The surface to be covered is an exposed strand and, beside it, a largely hydrophobic helical face. It belongs to a DUF4325 domain-containing protein from Bacilli, and its partner is an 88-residue minibinder.

The target sequence: MTVSFEGVSYVSTSFVNSAFINLLENFTFNTIKAKLSFIKSTIQINKLIKERFAFETKKITAVS

The starting binder: MRLTVSYEGNRVSLDVAGGRPSLTPNLMPGVRPSRKIKRDLRRLLRKIKRIAAEPPPEPTPRETTTRILDLGAKIIYIMLHFFFKLAQ

The two are predicted to dock like this:
């Protein structure tokens, strides 16, 4: 799956949580990582997505 | 601005140009979102149209864009969730 951010310079943490992080409720990070890609994204968008998933998956690993 | 979710020839685009939001699904034959998905997308698009049509006396592009993007995030989630289930 591909998500395009044409004309979007910046997204909030709320955006990334609502669009992408909430997928972890029904799908594994490995599945999401293998199948989801982003195009026309800015450095800020890419960085925030990466950081949000890293935080959430580290929290999941630490709990188990 | 244009947010697009694509999967194997299926595409859903939210386009917000000049304050005229539109949501355009282009799905492959046999790909049919549920009634719930269609209803949720219509509801979210209605909210986006309302925000775009009711600017403050002098629009603040950053504030308006943030509110629209937050709703756009929910549209992205709905379509990604559907496509991930379809790919199983």
């Amino acid at each position: 799956m591909t998500v395009s951010f044409e004309g979007v310079s910046y997204v909030s943490t709320s955006f990334v949580n609502s669009a992408f992080i909430n997928l972890l409720e029904n799908f594994t990070f490995n599945t999401i990582k293998a199948k989801l890609s982003f195009i026309k994204s800015t450095i800020q968008i890419n960085k925030l997505i990466k950081e949000r998933f890293a935080f959430e998956t580290k929290k999941i690993t630490a709990v188990s | 601005m244009r947010l697009t979710v694509s999967y194997e020839g299926n595409r859903v685009s939210l386009d917000v140009a000049g304050g005229r939001p539109s949501l355009t699904p282009n799905l492959m034959p046999g790909v049919r979102p549920s009634r719930k998905i269609k209803r949720d997308l219509r509801r979210l698009l209605r909210k986006i149209k309302r925000i775009a049509a009711e600017p403050p006396p002098e629009p603040t592009p950053r504030e308006t864009t943030t509110r629209i993007l937050d709703l756009g995030a929910k549209i992205i989630y709905i379509m990604l969730h559907f496509f991930f289930k379809l790919a199983q």

Every structure and outcome here is a computed view of the interface, and none comes from a laboratory measurement.

In the starting design, R2, T4 and S6 of the binder's first strand form backbone hydrogen bonds with target E6, S4 and T2. The binder's second helix lays L69, A73, I76, Y77, L80 and F84 across a patch that includes target F15, A19, F20, L23 and F27. Each design is built from and compared with the best so far, which we call the reference.

Is L to P at position 69 expected to increase affinity for the target? No, a large decrease is expected. The leucine, in the second helix, rests against target V8 and F15, whereas proline only grazes F15. Binder R2 also loses its salt bridge to target E6. Proline lacks a backbone amide hydrogen, so it probably disturbs the helix too.

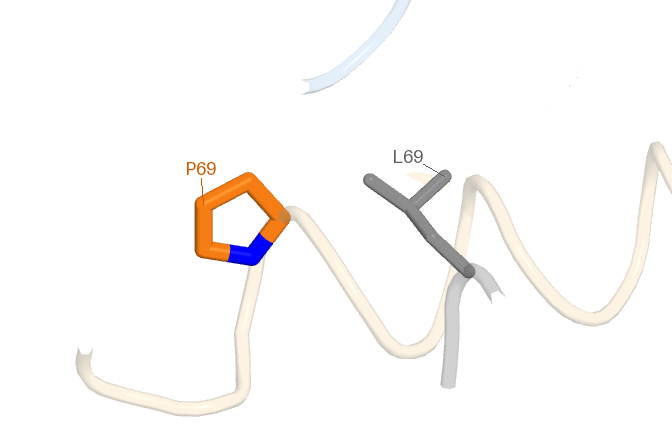
L to P at position 69, with the old binder laid onto the new pose, shows the old side chain in gray and the new in orange, while target residues, blue elsewhere, are too distant to draw. Throughout, dashed lines are the polar contacts of just the one model drawn; only those that persist from model to model count as bonds in the text.

Before we order T to R at position 4, should we expect it to hurt binding? Yes, predicted binding suffers badly. The threonine pairs through its backbone with target S4, and with arginine the binder cannot be placed reliably. Threonine's branched side chain favors strands, so it may support that pairing better.

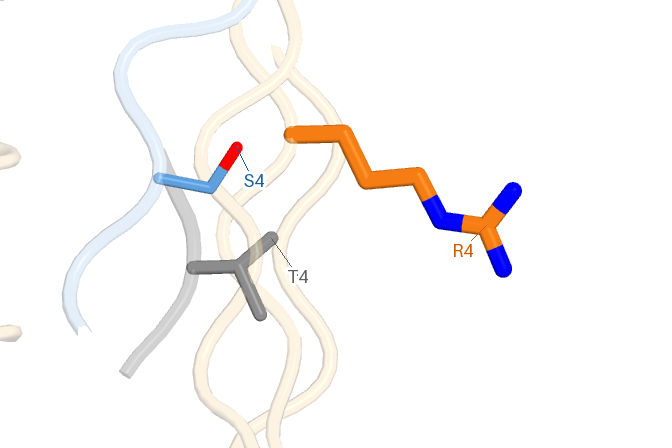
T to R at position 4 appears beside target S4, with the variant laid onto the earlier design's pose.

Is binding impaired by I to W at position 76? Yes, it is predicted to be impaired. This helix isoleucine nestles among target V3, F15, A19 and F20. Tryptophan reaches target S4 but gives up A19 and F20, while binder L80 loses target M1 and L36. The large ring seems to fit this space poorly.

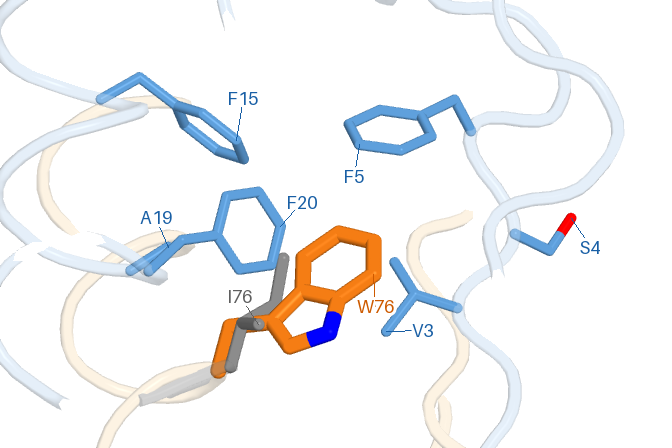
I to W at position 76 is shown among target V3, S4, F5, F15, A19 and F20.

Will the target be bound less tightly after D to E at position 70? No, about equally tightly, by prediction. The aspartate, on the second helix, only brushes target S12, S14 and F15. Glutamate keeps the charge and makes no lasting contact, so little seems to be at stake, and the reference stays.

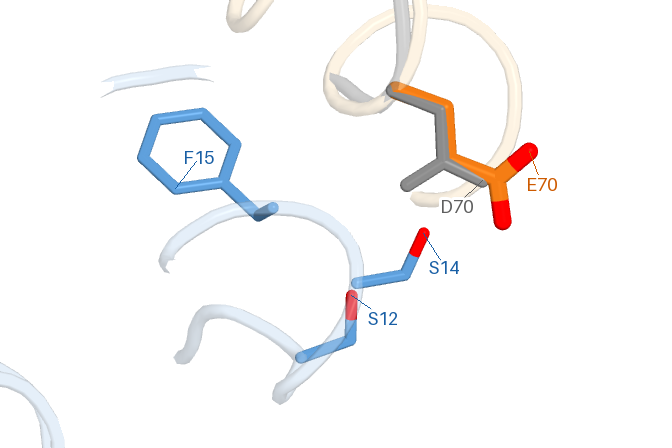
D to E at position 70 is drawn with target S12, S14 and F15.

Does A to E at position 17 weaken or strengthen binding? Neither, as computed binding holds steady. This position lies in the binder's second strand, where neither residue engages the target. The substitution is not kept.

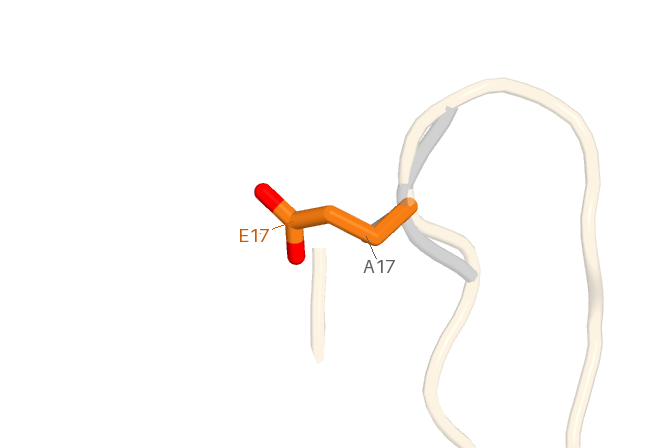
A to E at position 17 has no target residue near enough to draw.

Is binding diminished in the design with D to E at position 15? No, it is predicted to be essentially undiminished. This swap, also in the second strand, preserves the charge, and neither side chain has a steady partner on the target. The reference is unchanged.

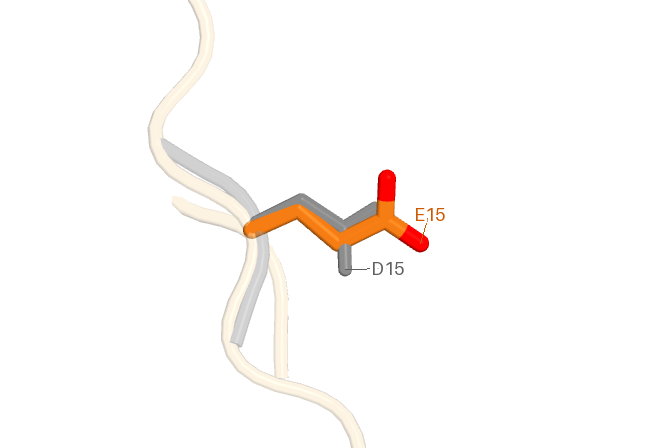
D to E at position 15 is shown with no target residue in range.

Are L to E at position 3 and F to L at position 84 together expected to increase affinity? No, a steep decrease is expected. In the reference, binder L3 meets target F5 from the first strand, and binder F84 sits among target M1, F27, T31, I32 and K35. The new design has no dependable placement. Either a charge at a hydrophobic contact or the loss of the ring could be responsible.

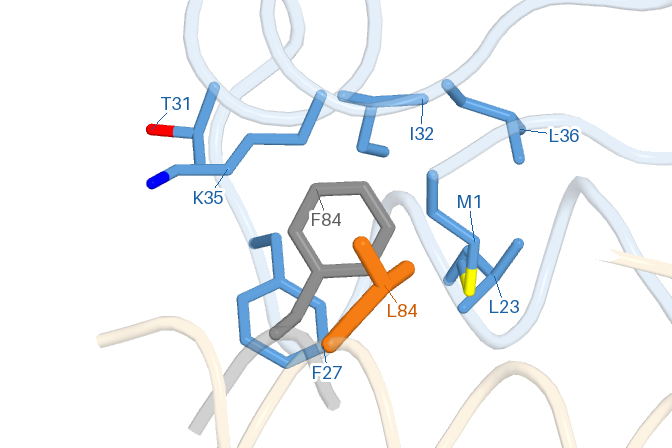
F to L at position 84 is seen with target M1, L23, F27, T31, I32, K35 and L36.

Before M to K at position 28 and Y to F at position 77 go on the order sheet, do they hurt binding? Yes, modelled binding suffers greatly. Binder M28 is a loop residue without steady target contact, while Y77 lies against target A19, N22 and L23. No trustworthy arrangement emerges for this design, and the pair alone cannot tell us which substitution matters.

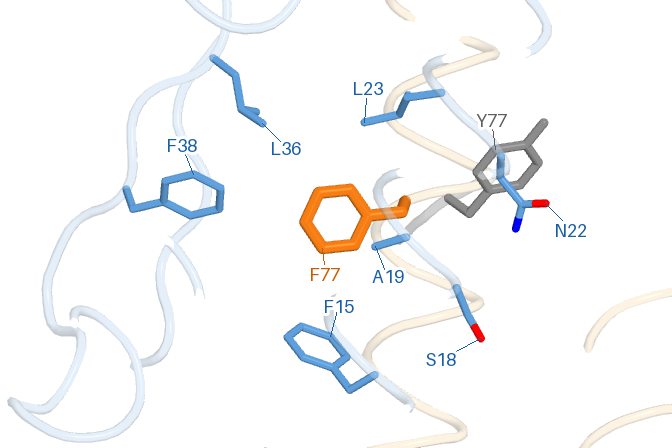
Y to F at position 77 is shown with target residues including S18, A19, N22 and L23.

Is binding impaired by F to D at position 84 with Q to F at position 88? Yes, severely, in the prediction. Aspartate keeps target F27 and forms a salt bridge with K35, but loses M1, T31 and I32. At the binder's tail, position 88 trades a glancing touch on target F27 for contact with K35. Binder H81 also loses its hydrogen bond to target N26. The new contacts apparently cannot replace a well-surrounded ring, though the two effects are not separated.

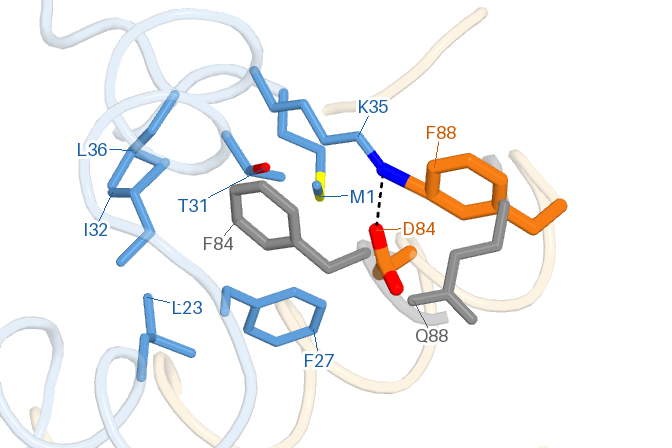
F to D at position 84 and Q to F at position 88 appear with target residues including M1, F27, T31, I32 and K35.

Will the target be bound less tightly after P to A at position 21 and A to G at position 73? No, more tightly, according to the prediction, and this design becomes the reference. Position 21, in the third strand, has no steady target contact either way. Binder A73 rests on target F15 and A19, while glycine only skims these and S18. Elsewhere, binder F84 gains target L23 and binder L80 loses target M1. These contacts do not explain the gain, and neither substitution can claim it alone.

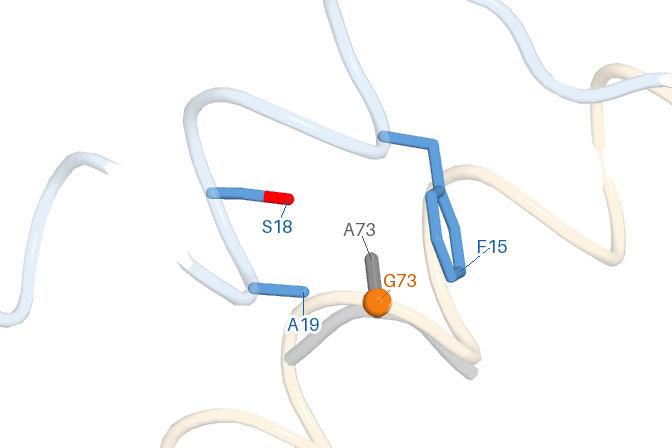
A to G at position 73 is drawn with target F15, S18 and A19.

Does Y to F at position 77, now by itself, weaken or strengthen binding? It weakens predicted binding sharply. The ring still meets target A19, N22 and L23, although binder I76 loses target V3. Only a hydroxyl is removed, so that group appears important, but the contacts do not show why.

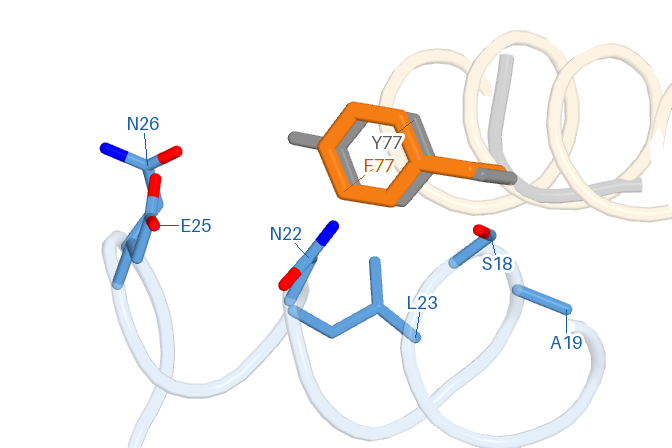
Y to F at position 77 is shown beside target S18, A19, N22, L23, E25 and N26.

Is binding diminished with V to R at position 5? Yes, it is computed to be greatly diminished. The valine touches target T2 and V3 only lightly, yet with arginine the binder finds no convincing position. Valine may matter more for supporting the pairing strand than for its direct contacts.

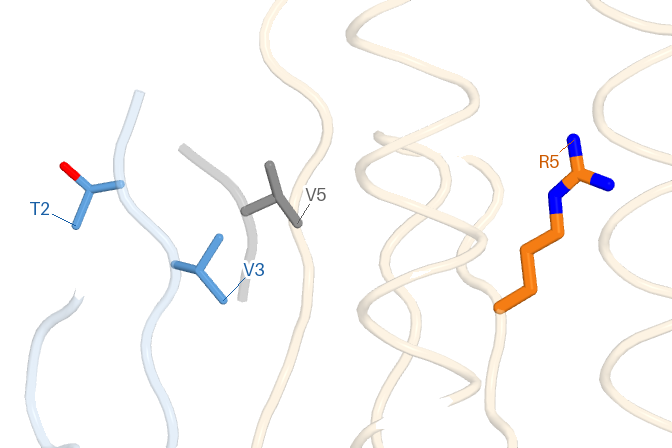
V to R at position 5 appears with target T2 and V3, the variant laid onto the earlier design's pose.

Are V to W at position 5 and Y to S at position 77 expected to raise affinity? No, a large drop is expected. Tryptophan reaches target M1. Serine keeps target A19 and hydrogen bonds to the backbone of S18, but gives up N22 and L23. Binder I76 and L80 both lose target V3. Either substitution could contribute, since both positions have already proved sensitive.

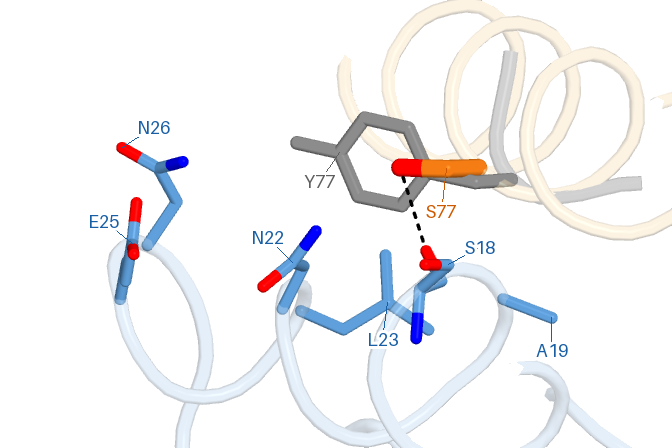
Y to S at position 77 is seen with target S18, A19, N22, L23, E25 and N26.

Before we order S to E at position 6, does it hurt binding? Yes, predicted binding suffers. The backbone hydrogen bond to target T2 survives, so the contacts offer no explanation. A negative charge may be unwelcome at this point on the strand.

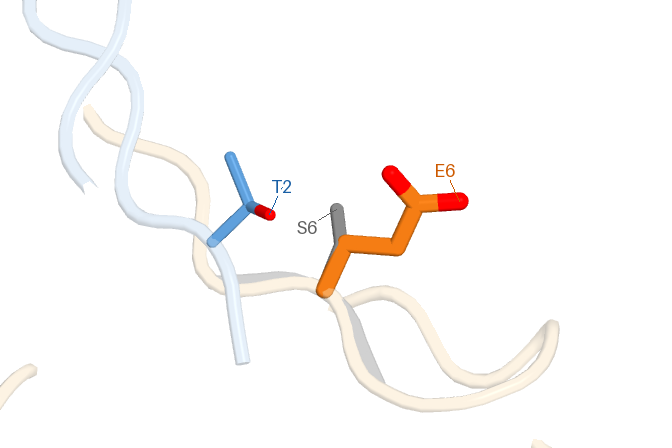
S to E at position 6 is drawn next to target T2.

Is binding impaired by I to Q at position 76 with L to W at position 80? Yes, the modelled impairment is large. Binder I76 contacts target V3, A19 and F20, and binder L80 contacts V3, F20, L23 and L36. With both replaced, the binder's placement is uncertain. Added polarity, added bulk or both probably spoil this hydrophobic fit.

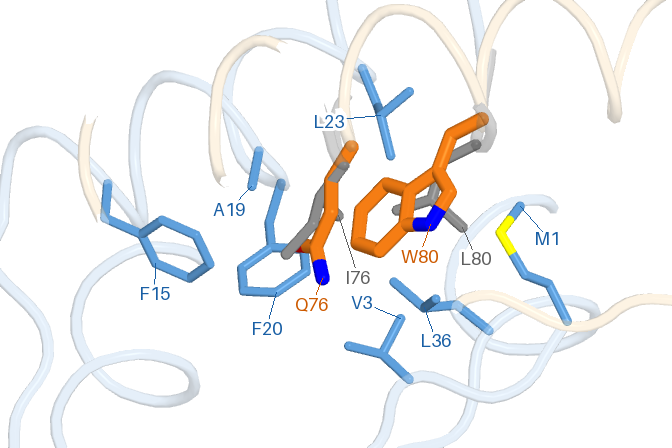
I to Q at position 76 and L to W at position 80 appear among target M1, V3, F15, A19, F20, L23 and L36.

Will the target be bound less tightly after R to L at position 2 and F to I at position 84? Yes, far less tightly, by prediction, and no reliable complex emerges. Leucine cannot make arginine's salt bridge to target E6, and isoleucine is unlikely to span target M1, L23, F27, T31, I32 and K35 as the ring does. Their separate costs are unknown.

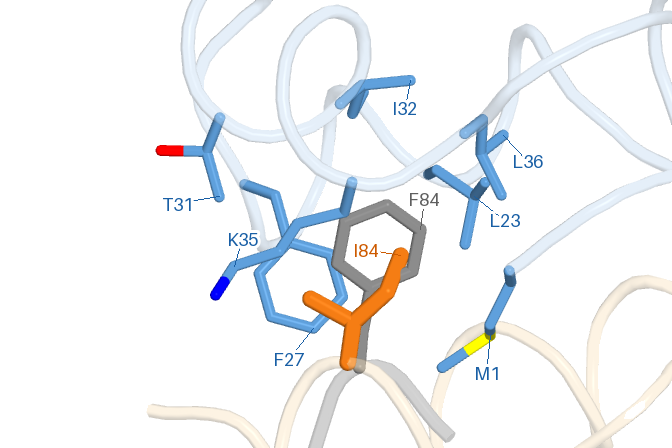
F to I at position 84 is shown with target M1, L23, F27, T31, I32, K35 and L36.

Does P to L at position 59 weaken or strengthen binding? It strengthens predicted binding, and this design becomes the reference. Neither residue at this loop position makes lasting contact with the target, so the contacts give no reason. Removing proline's constraint may help the second helix settle.

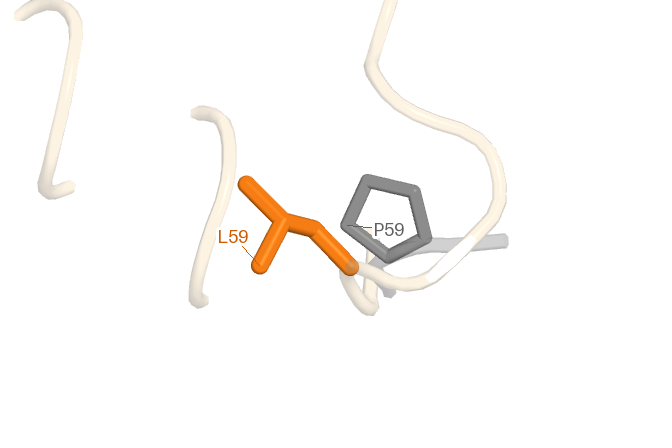
P to L at position 59 has no target residue close enough to show.

Is binding diminished in the design with S to Y at position 6? No, it is predicted to be about the same, so the reference stays. Tyrosine keeps the backbone hydrogen bond to target T2 and also leans against that residue, while binder L3 gains target F15. There seems to be room for a ring here, but extra contact brings no clear benefit.

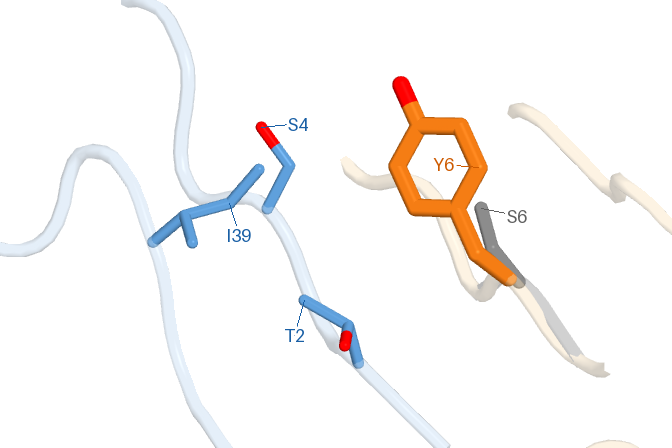
S to Y at position 6 is drawn with target T2, S4 and I39.

The best design overall carries P to A at position 21, P to L at position 59 and A to G at position 73. Its predicted binding is far better than the starting design's, and its interface is modelled with confidence.

Its sequence: MRLTVSYEGNRVSLDVAGGRASLTPNLMPGVRPSRKIKRDLRRLLRKIKRIAAEPPPELTPRETTTRILDLGGKIIYIMLHFFFKLAQ

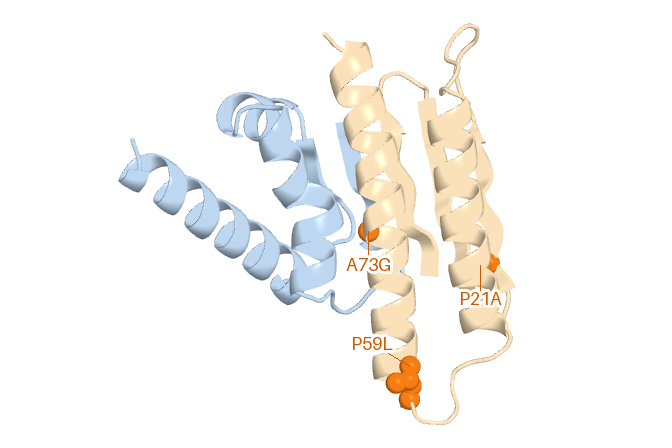
The whole final complex shows the target in pale blue and the binder in pale orange, with side chains that differ from the start as orange spheres.

What, then, does this target want? The predictions favor a binder strand that pairs with target E6, S4 and T2, with arginine at position 2, leucine at 3, and the branched threonine and valine at 4 and 5. Arginine at either of those last two positions fares badly, and position 6 accepts serine or tyrosine better than glutamate.

Along the binder's helix, they favor leucine over proline at 69, isoleucine over tryptophan at 76, and tyrosine, hydroxyl included, at 77. Leucine at 80 and phenylalanine at 84 complete the hydrophobic face, and glycine fits at 73, although these three positions are varied only in paired substitutions. Glutamate makes little difference at binder positions 15, 17 and 70, while leucine in place of the loop proline at 59 helps without steady target contact. Above all, the predictions favor preserving the paired strand and the snug hydrophobic face, and avoiding added charge or bulk in the middle of that face.